The nanobody covered a helical face of an archaeal acyl carrier protein, where exposed leucines, a valine and a tyrosine lay among glutamates, lysines and asparagines.

Target sequence: MTLDEEFKKQTVQLIEQTLELYKSAGVSPRIGEVWDVKNIGDFLCGFFVGEMVGSALSAFQVYHHREPTADEHMEIVNLVENYSKLIQEFFAKFN

Starting nanobody: QVQLVESGGALVQPGGSLRLSCAASGFAVSDYVMRWYRQAPGKEREWVAGMGVNPRLTSYEDSVKGRFTISRDDARNTVYLQMNSLKPEDTAVYYCNVYIDRDYWGQGTQVTVSS

Predicted structure:
Amino acid sequence: MTLDEEFKKQTVQLIEQTLELYKSAGVSPRIGEVWDVKNIGDFLCGFFVGEMVGSALSAFQVYHHREPTADEHMEIVNLVENYSKLIQEFFAKFN
Amino acid sequence: QVQLVESGGALVQPGGSLRLSCAASGFAVSDYVMRWYRQAPGKEREWVAGMGVNPRLTSYEDSVKGRFTISRDDARNTVYLQMNSLKPEDTAVYYCNVYIDRDYWGQGTQVTVSS
Repeated sequence: MTLDEEFKKQTVQLIEQTLELYKSAGVSPRIGEVWDVKNIGDFLCGFFVGEMVGSALSAFQVYHHREPTADEHMEIVNLVENYSKLIQEFFAKFN
Repeated sequence: QVQLVESGGALVQPGGSLRLSCAASGFAVSDYVMRWYRQAPGKEREWVAGMGVNPRLTSYEDSVKGRFTISRDDARNTVYLQMNSLKPEDTAVYYCNVYIDRDYWGQGTQVTVSS
């Protein structure tokens, strides 16, 4: 039913460390050249969220050697969504 | 049991400053994303500021950026919101928030900015 506490802690660390990397290293200028979107900041938010959820789901498979339940999948999504405002505020500067 | 208690709200003149406190119990503030929200009369509750588990990871709503600062004292298990250059539009009840297994909210503290 619920995610393991150690797994949650590692997932939170991944999210924060990855966001810090984007803040320090920046975003590839090629993103705007490759993707023709109305709002590059919103696109980058989705890109980042997809990266974090995808990475956490892959880590879950490695950690537990099984697929997450629907509840576990939603908990992973919720962990990333706890960062929604921090993510949006950071990527809004690329609009 | 998870509990959040806000304090420090007051009546202040425009241009003034306040520091709000959110005393937490039942969890460590250093383990979770901590947030401030506010709600003006007749309006929906709106996000104001947030802090990640890493206290350097902070973010702010555009209208408060540069004026408000979120901070944390892990030893006192307390989150703060320093509010400077206050404007009448900052008048609201301010809430501390954390998501653990669900969203938890404090009772709120009233901030009134009026000449």

Numbering is sequential along each chain rather than by an antibody scheme. At the start, the binder's CDR2 lay across target Val12, Glu16, Leu19, Leu86 and Glu89, while CDR1 and CDR3 met target Asn78, Asn82 and Tyr83. All structures and outcomes here were computed, not measured. Each trial altered the template, meaning the best binder so far, and was judged against it.

The first trial changed arginine 35 to asparagine in CDR1, where the arginine hydrogen-bonded to target Asn82, including its backbone. The predicted hold on the target became much tighter, and this variant became the template. Asn35 only grazed target Leu86, but binder Trp47 now packed against target Glu89 and binder Thr58 gained a backbone hydrogen bond to target Lys23. Although binder Tyr99 lost target Asn78, removing the long side chain may have let the nanobody settle better.

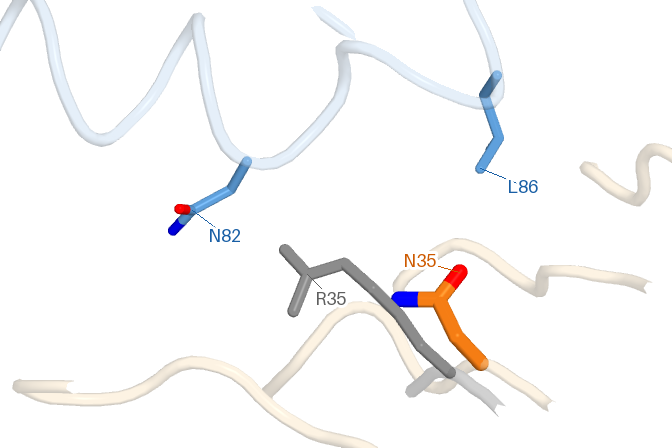
Arginine 35 to asparagine near target Asn82 and Leu86, with the old side chain gray, the new one orange and target residues blue. These views use one predicted model apiece and draw its polar contacts as dashes; the text follows the consensus of the predictions, so the two can differ.

The second trial combined glycine 52 to lysine, leucine 57 to valine, serine 59 to arginine and tyrosine 99 to glutamine. On the target, the glycine skimmed Glu16 and Leu86, the leucine packed against both and Leu19, the serine met Leu86 and Glu89, and the tyrosine rested on Asn82. The computed verdict was a severely impaired binder. No reliable pose emerged, and this trial alone could not apportion blame.

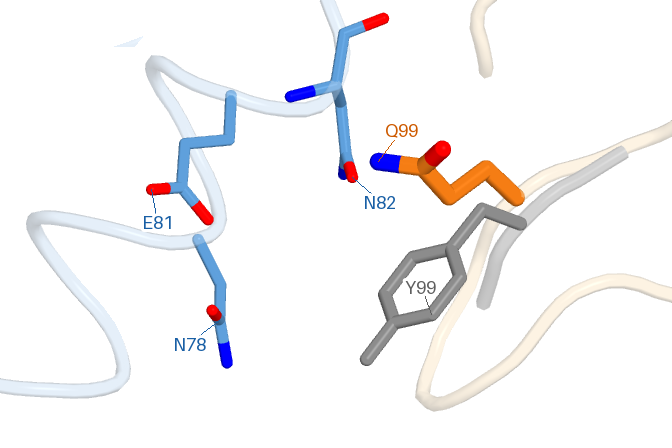
Tyrosine 99 to glutamine, laid onto the template's pose, with target Asn78, Glu81 and Asn82.

Next came valine 33 to isoleucine, at a CDR1 position resting on target Tyr83. The variant was predicted to bind more weakly than the template. Isoleucine kept Tyr83 and also reached target Leu86, so the contacts did not explain the loss.

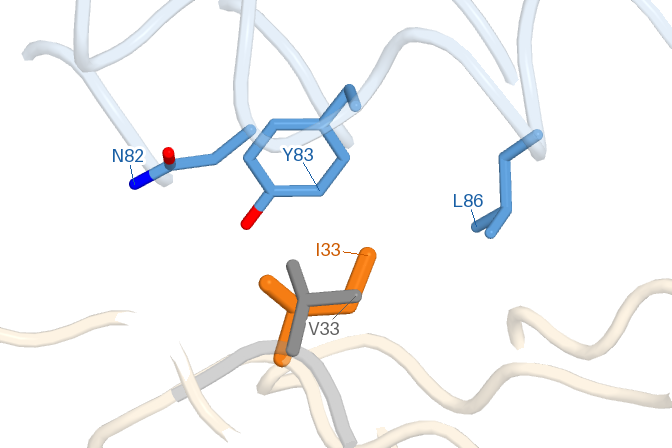
Valine 33 to isoleucine beside target Asn82, Tyr83 and Leu86.

The fourth trial substituted glycine 52 to leucine in CDR2, where the glycine lightly touched target Glu16 and Leu86. In the model it behaved as a badly compromised binder. It had no dependable pose, suggesting that the loop lay too close to the target to admit a bulky side chain.

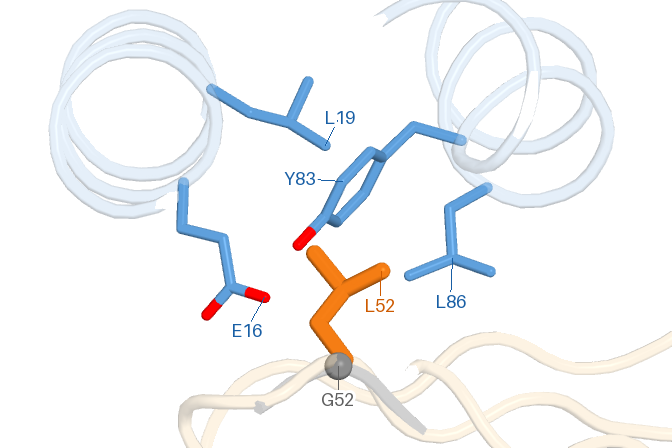
Glycine 52 to leucine, laid onto the template's pose, with target Glu16, Leu19, Tyr83 and Leu86.

Glycine 52 to lysine, alone this time, put a positive charge at that same spot by target Glu16. It probably bound far worse, according to the prediction. Again the pose was uncertain, so any attraction to the glutamate apparently could not offset the bulk. This substitution could by itself have accounted for the second trial's result.

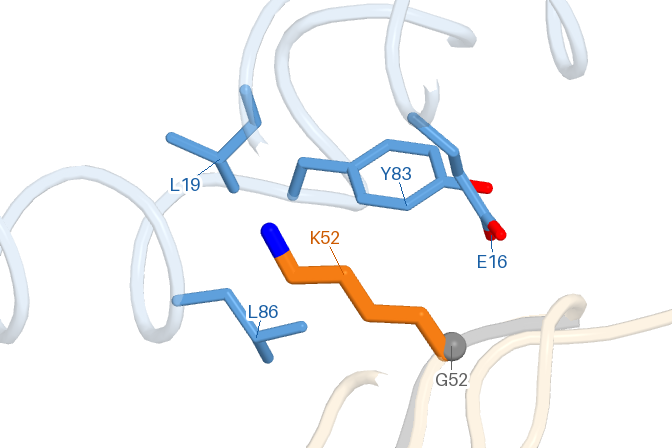
Glycine 52 to lysine, laid onto the template's pose, with target Glu16, Leu19, Tyr83 and Leu86.

Glycine 52 to alanine added just a methyl group near target Glu16 and Leu86. A large loss in affinity was predicted. Alanine packed against Glu16, but binder Leu57 lost Leu86 and binder Thr58 lost its bond to target Lys23. Even a methyl seemed to displace CDR2, though the loop might also have needed glycine's backbone freedom.

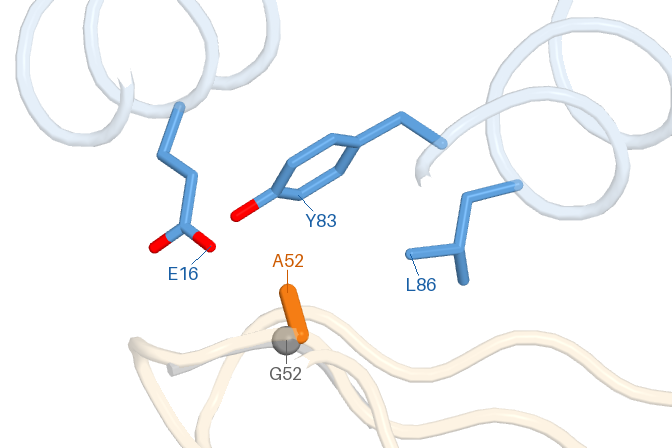
Glycine 52 to alanine near target Glu16, Tyr83 and Leu86.

The seventh trial changed tyrosine 99 to arginine in CDR3, where the ring lay against target Asn82. The modelled grip tightened, and the substitution was carried forward. Arginine hydrogen-bonded to target Asn78 and Asn82 and formed a salt bridge with Glu81, while binder Tyr37 picked up target Lys85. A flexible, charged hydrogen-bond donor plausibly suited this polar patch.

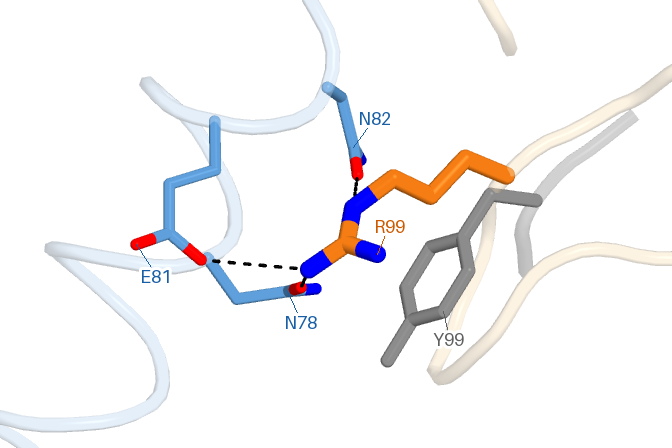
Tyrosine 99 to arginine with target Asn78, Glu81 and Asn82.

The eighth trial brought together glycine 52 to glutamate, valine 53 to glycine, serine 59 to aspartate and aspartate 101 to glycine. Besides the glycine's light contacts, the valine packed on target Val12 and bonded through its backbone to Glu16, the serine hydrogen-bonded to Glu89, and the aspartate brushed Asn78. The prediction was a greatly impaired binder. It could not be placed with confidence. Filling position 52 was a likely cause, and acids near target Glu16 and Glu89 may have added repulsion.

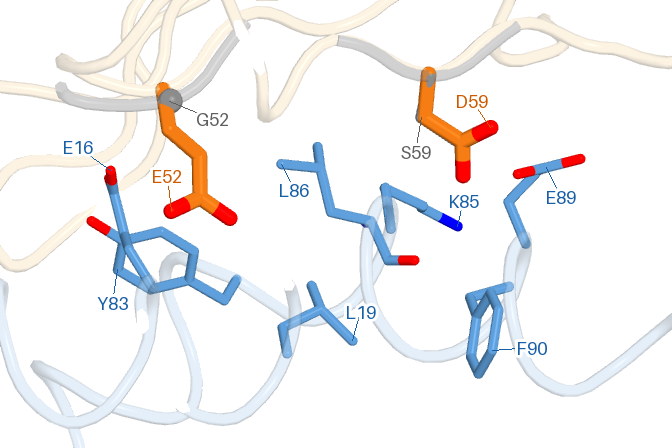
Glycine 52 to glutamate and serine 59 to aspartate, laid onto the template's pose, near target Glu16, Leu86 and Glu89.

Valine 33 to tryptophan, serine 59 to valine, arginine 99 to glycine and aspartate 101 to phenylalanine followed together. The old residues respectively touched target Tyr83, Glu89, the patch around Asn82 and, faintly, Asn78. This variant was computed to be a far weaker binder. Without a trustworthy pose, crowding by tryptophan could not be separated from the loss of polar side chains.

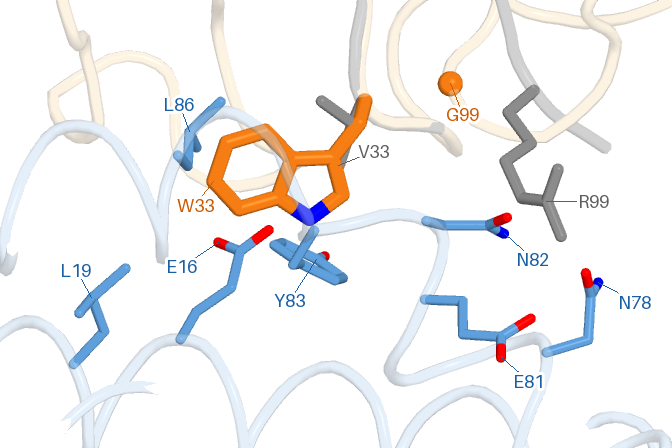
Arginine 99 to glycine and valine 33 to tryptophan, laid onto the template's pose, near target Glu81, Asn82, Tyr83 and Leu86.

The tenth trial isolated serine 59 to arginine, replacing the CDR2 hydroxyl that bonded to target Glu89. It behaved as a heavily compromised binder in the calculation. Arginine packed against target Leu86, Glu89 and Phe90, but made no salt bridge and came close to the like-charged Lys23. Binder Leu57 also lost target Glu20, and binder Arg99 lost a hydrogen bond to Asn82. Repulsion and bulk probably outweighed the extra packing.

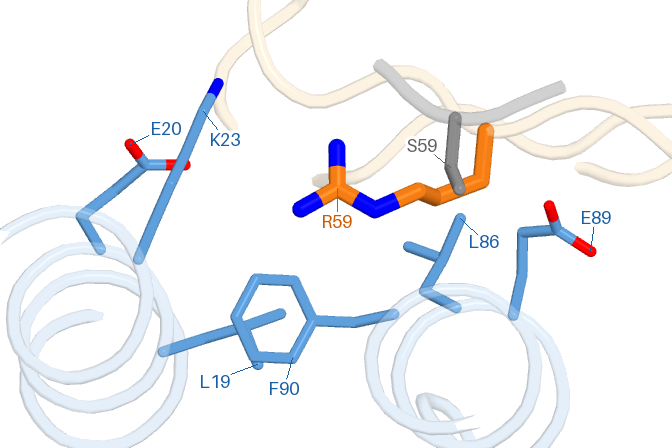
Serine 59 to arginine among target Lys23, Leu86, Glu89 and Phe90.

The next trial made leucine 57 to glutamate, serine 59 to threonine, arginine 99 to glutamate and aspartate 101 to glutamate. The leucine had covered target Glu16, Leu19, Glu20 and Leu86, the serine bonded to Glu89, the arginine paired with Glu81, and the aspartate grazed Asn78. Binding was expected to be much worse. No convincing pose was found. Placing acids opposite target glutamates was a plausible cause, though no substitution was isolated.

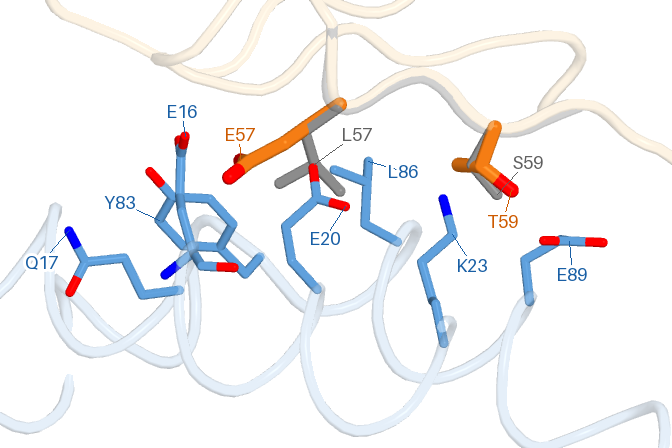
Leucine 57 to glutamate and serine 59 to threonine, laid onto the template's pose, near target Glu16, Glu20, Leu86 and Glu89.

The twelfth trial combined asparagine 35 to methionine, arginine 56 to lysine, isoleucine 100 to valine and aspartate 101 to phenylalanine. The isoleucine's backbone bonded to target Asn78, while the others only skimmed target Lys85, Leu86, Glu20 and Asn78. Predicted affinity fell. Met35 packed on Lys85 and Leu86, Lys56 still grazed Glu20, and Phe101 reached target Glu75. However, Val100 made no stable contact and binder Arg99 lost a bond to target Asn82, so weakened CDR3 hydrogen bonding may have contributed.

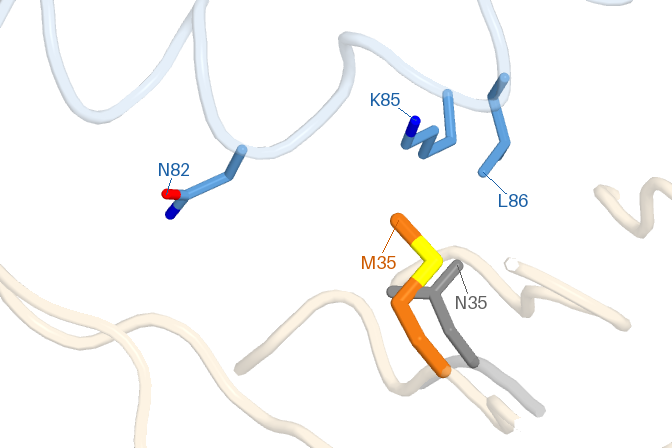
Asparagine 35 to methionine with target Asn82, Lys85 and Leu86.

Then came valine 33 to leucine, arginine 56 to phenylalanine, arginine 99 to tyrosine and aspartate 101 to asparagine. Val33 had rested on target Tyr83 and Arg99 engaged Asn78, Glu81 and Asn82, while the other two lightly touched Glu20 and Asn78. The computed hold stayed about as it was, so the template stood. Leu33 spread across Asn82, Tyr83 and Leu86, Tyr99 kept only Asn82, and Phe56 and Asn101 made no lasting contact. Gains elsewhere, including a bond from binder Asn54 to Glu20, perhaps balanced the losses.

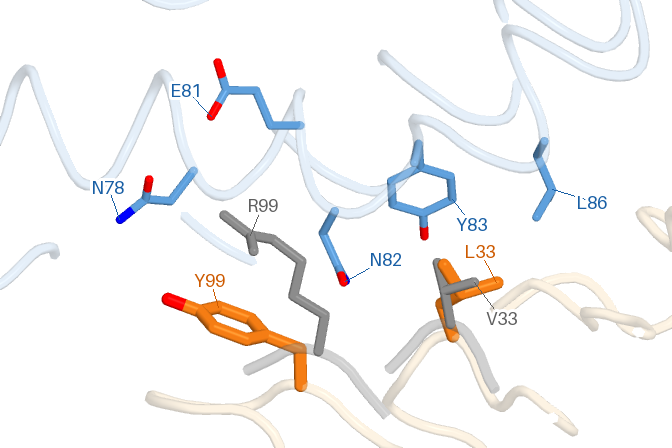
Arginine 99 to tyrosine and valine 33 to leucine near target Glu81, Asn82, Tyr83 and Leu86.

Leucine 57 to alanine shortened the side chain covering target Glu16, Leu19, Glu20 and Leu86. The modelled verdict was an impaired binder. Alanine scarcely reached Glu16 and Leu86, and binder Ser59 lost its bond to target Glu89. The leucine's hydrophobic bulk had likely helped anchor CDR2.

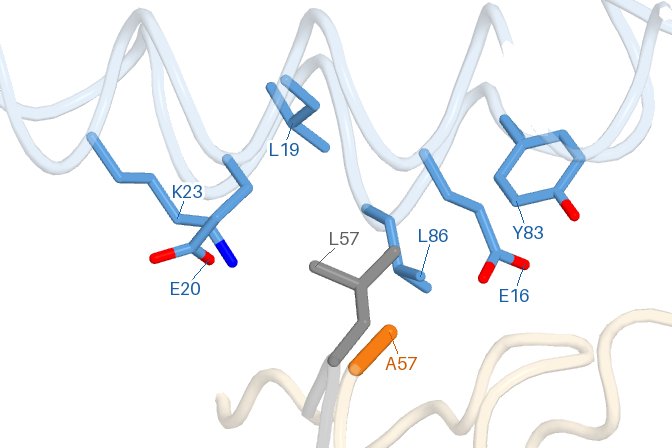
Leucine 57 to alanine facing target Glu16, Leu19, Glu20 and Leu86.

Valine 33 to leucine was then tried alone, again opposite target Tyr83. Predicted binding was essentially no different, and the template was retained. Leucine added target Asn82 and Leu86, and binder Asn54 bonded to target Glu20, but binder Arg99 lost its salt bridge to Glu81 and a bond to Asn78. The changes seemed to cancel. Since isoleucine had fared worse, shape apparently mattered here.

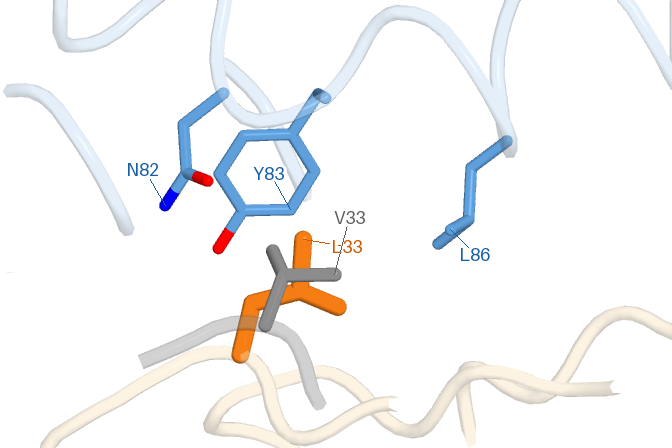
Valine 33 to leucine beside target Asn82, Tyr83 and Leu86.

The sixteenth trial joined valine 33 to leucine with asparagine 35 to threonine, valine 53 to alanine and isoleucine 100 to arginine. On the target, the old residues respectively packed on Tyr83, grazed Lys85 and Leu86, engaged Val12 and Glu16, and made a backbone bond to Asn78. The variant behaved as an improved binder in the model and became the template. Leu33 again reached Asn82 and Leu86, Thr35 had no steady contact, and Ala53 kept the backbone bond to Glu16 while giving up Val12. Arg100 formed a salt bridge with target Glu5 and packed against Lys8 despite their like charges. The pose shifted, letting binder Asp31 pair with target Lys9 and binder Tyr32 bond to Glu5. This wider footprint may explain the gain, but no single substitution could be credited.

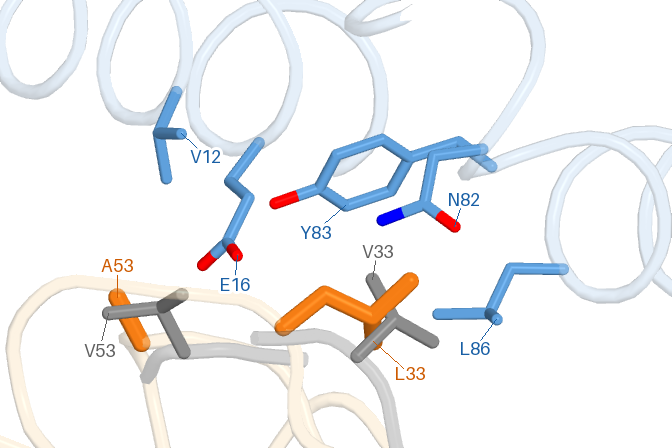
Valine 33 to leucine and valine 53 to alanine near target Val12, Glu16, Tyr83 and Leu86.

That variant was the best overall, with a confidently modelled interface and far better predicted binding than the start. It carried Leu33, Thr35, Ala53, Arg99 and Arg100.

Final nanobody: QVQLVESGGALVQPGGSLRLSCAASGFAVSDYLMTWYRQAPGKEREWVAGMGANPRLTSYEDSVKGRFTISRDDARNTVYLQMNSLKPEDTAVYYCNVRRDRDYWGQGTQVTVSS

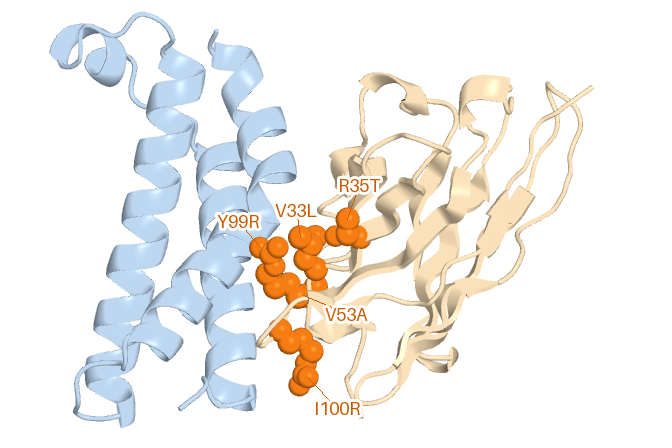
The whole final complex, with the target pale blue, the binder pale orange and side chains that differ from the start as orange spheres.

The predictions favored a close-fitting CDR2, with glycine at 52, backbone bonds from 53 and 54 to target Glu16, leucine at 57 over target Leu19 and Leu86, and serine at 59 beside target Glu89. In CDR1 they favored valine or leucine at 33 against target Tyr83 and a short polar residue at 35. Arginine suited position 99 near target Asn78 and Asn82, although its salt bridge to Glu81 did not survive in the best design. There, binder Asp31, Tyr32 and Arg100 extended the interface to target Glu5, Lys8 and Lys9. The predictions argued against every side chain tried at 52, isoleucine at 33, alanine at 57, arginine at 35 or 59 and, less certainly, new acids facing the target's glutamates.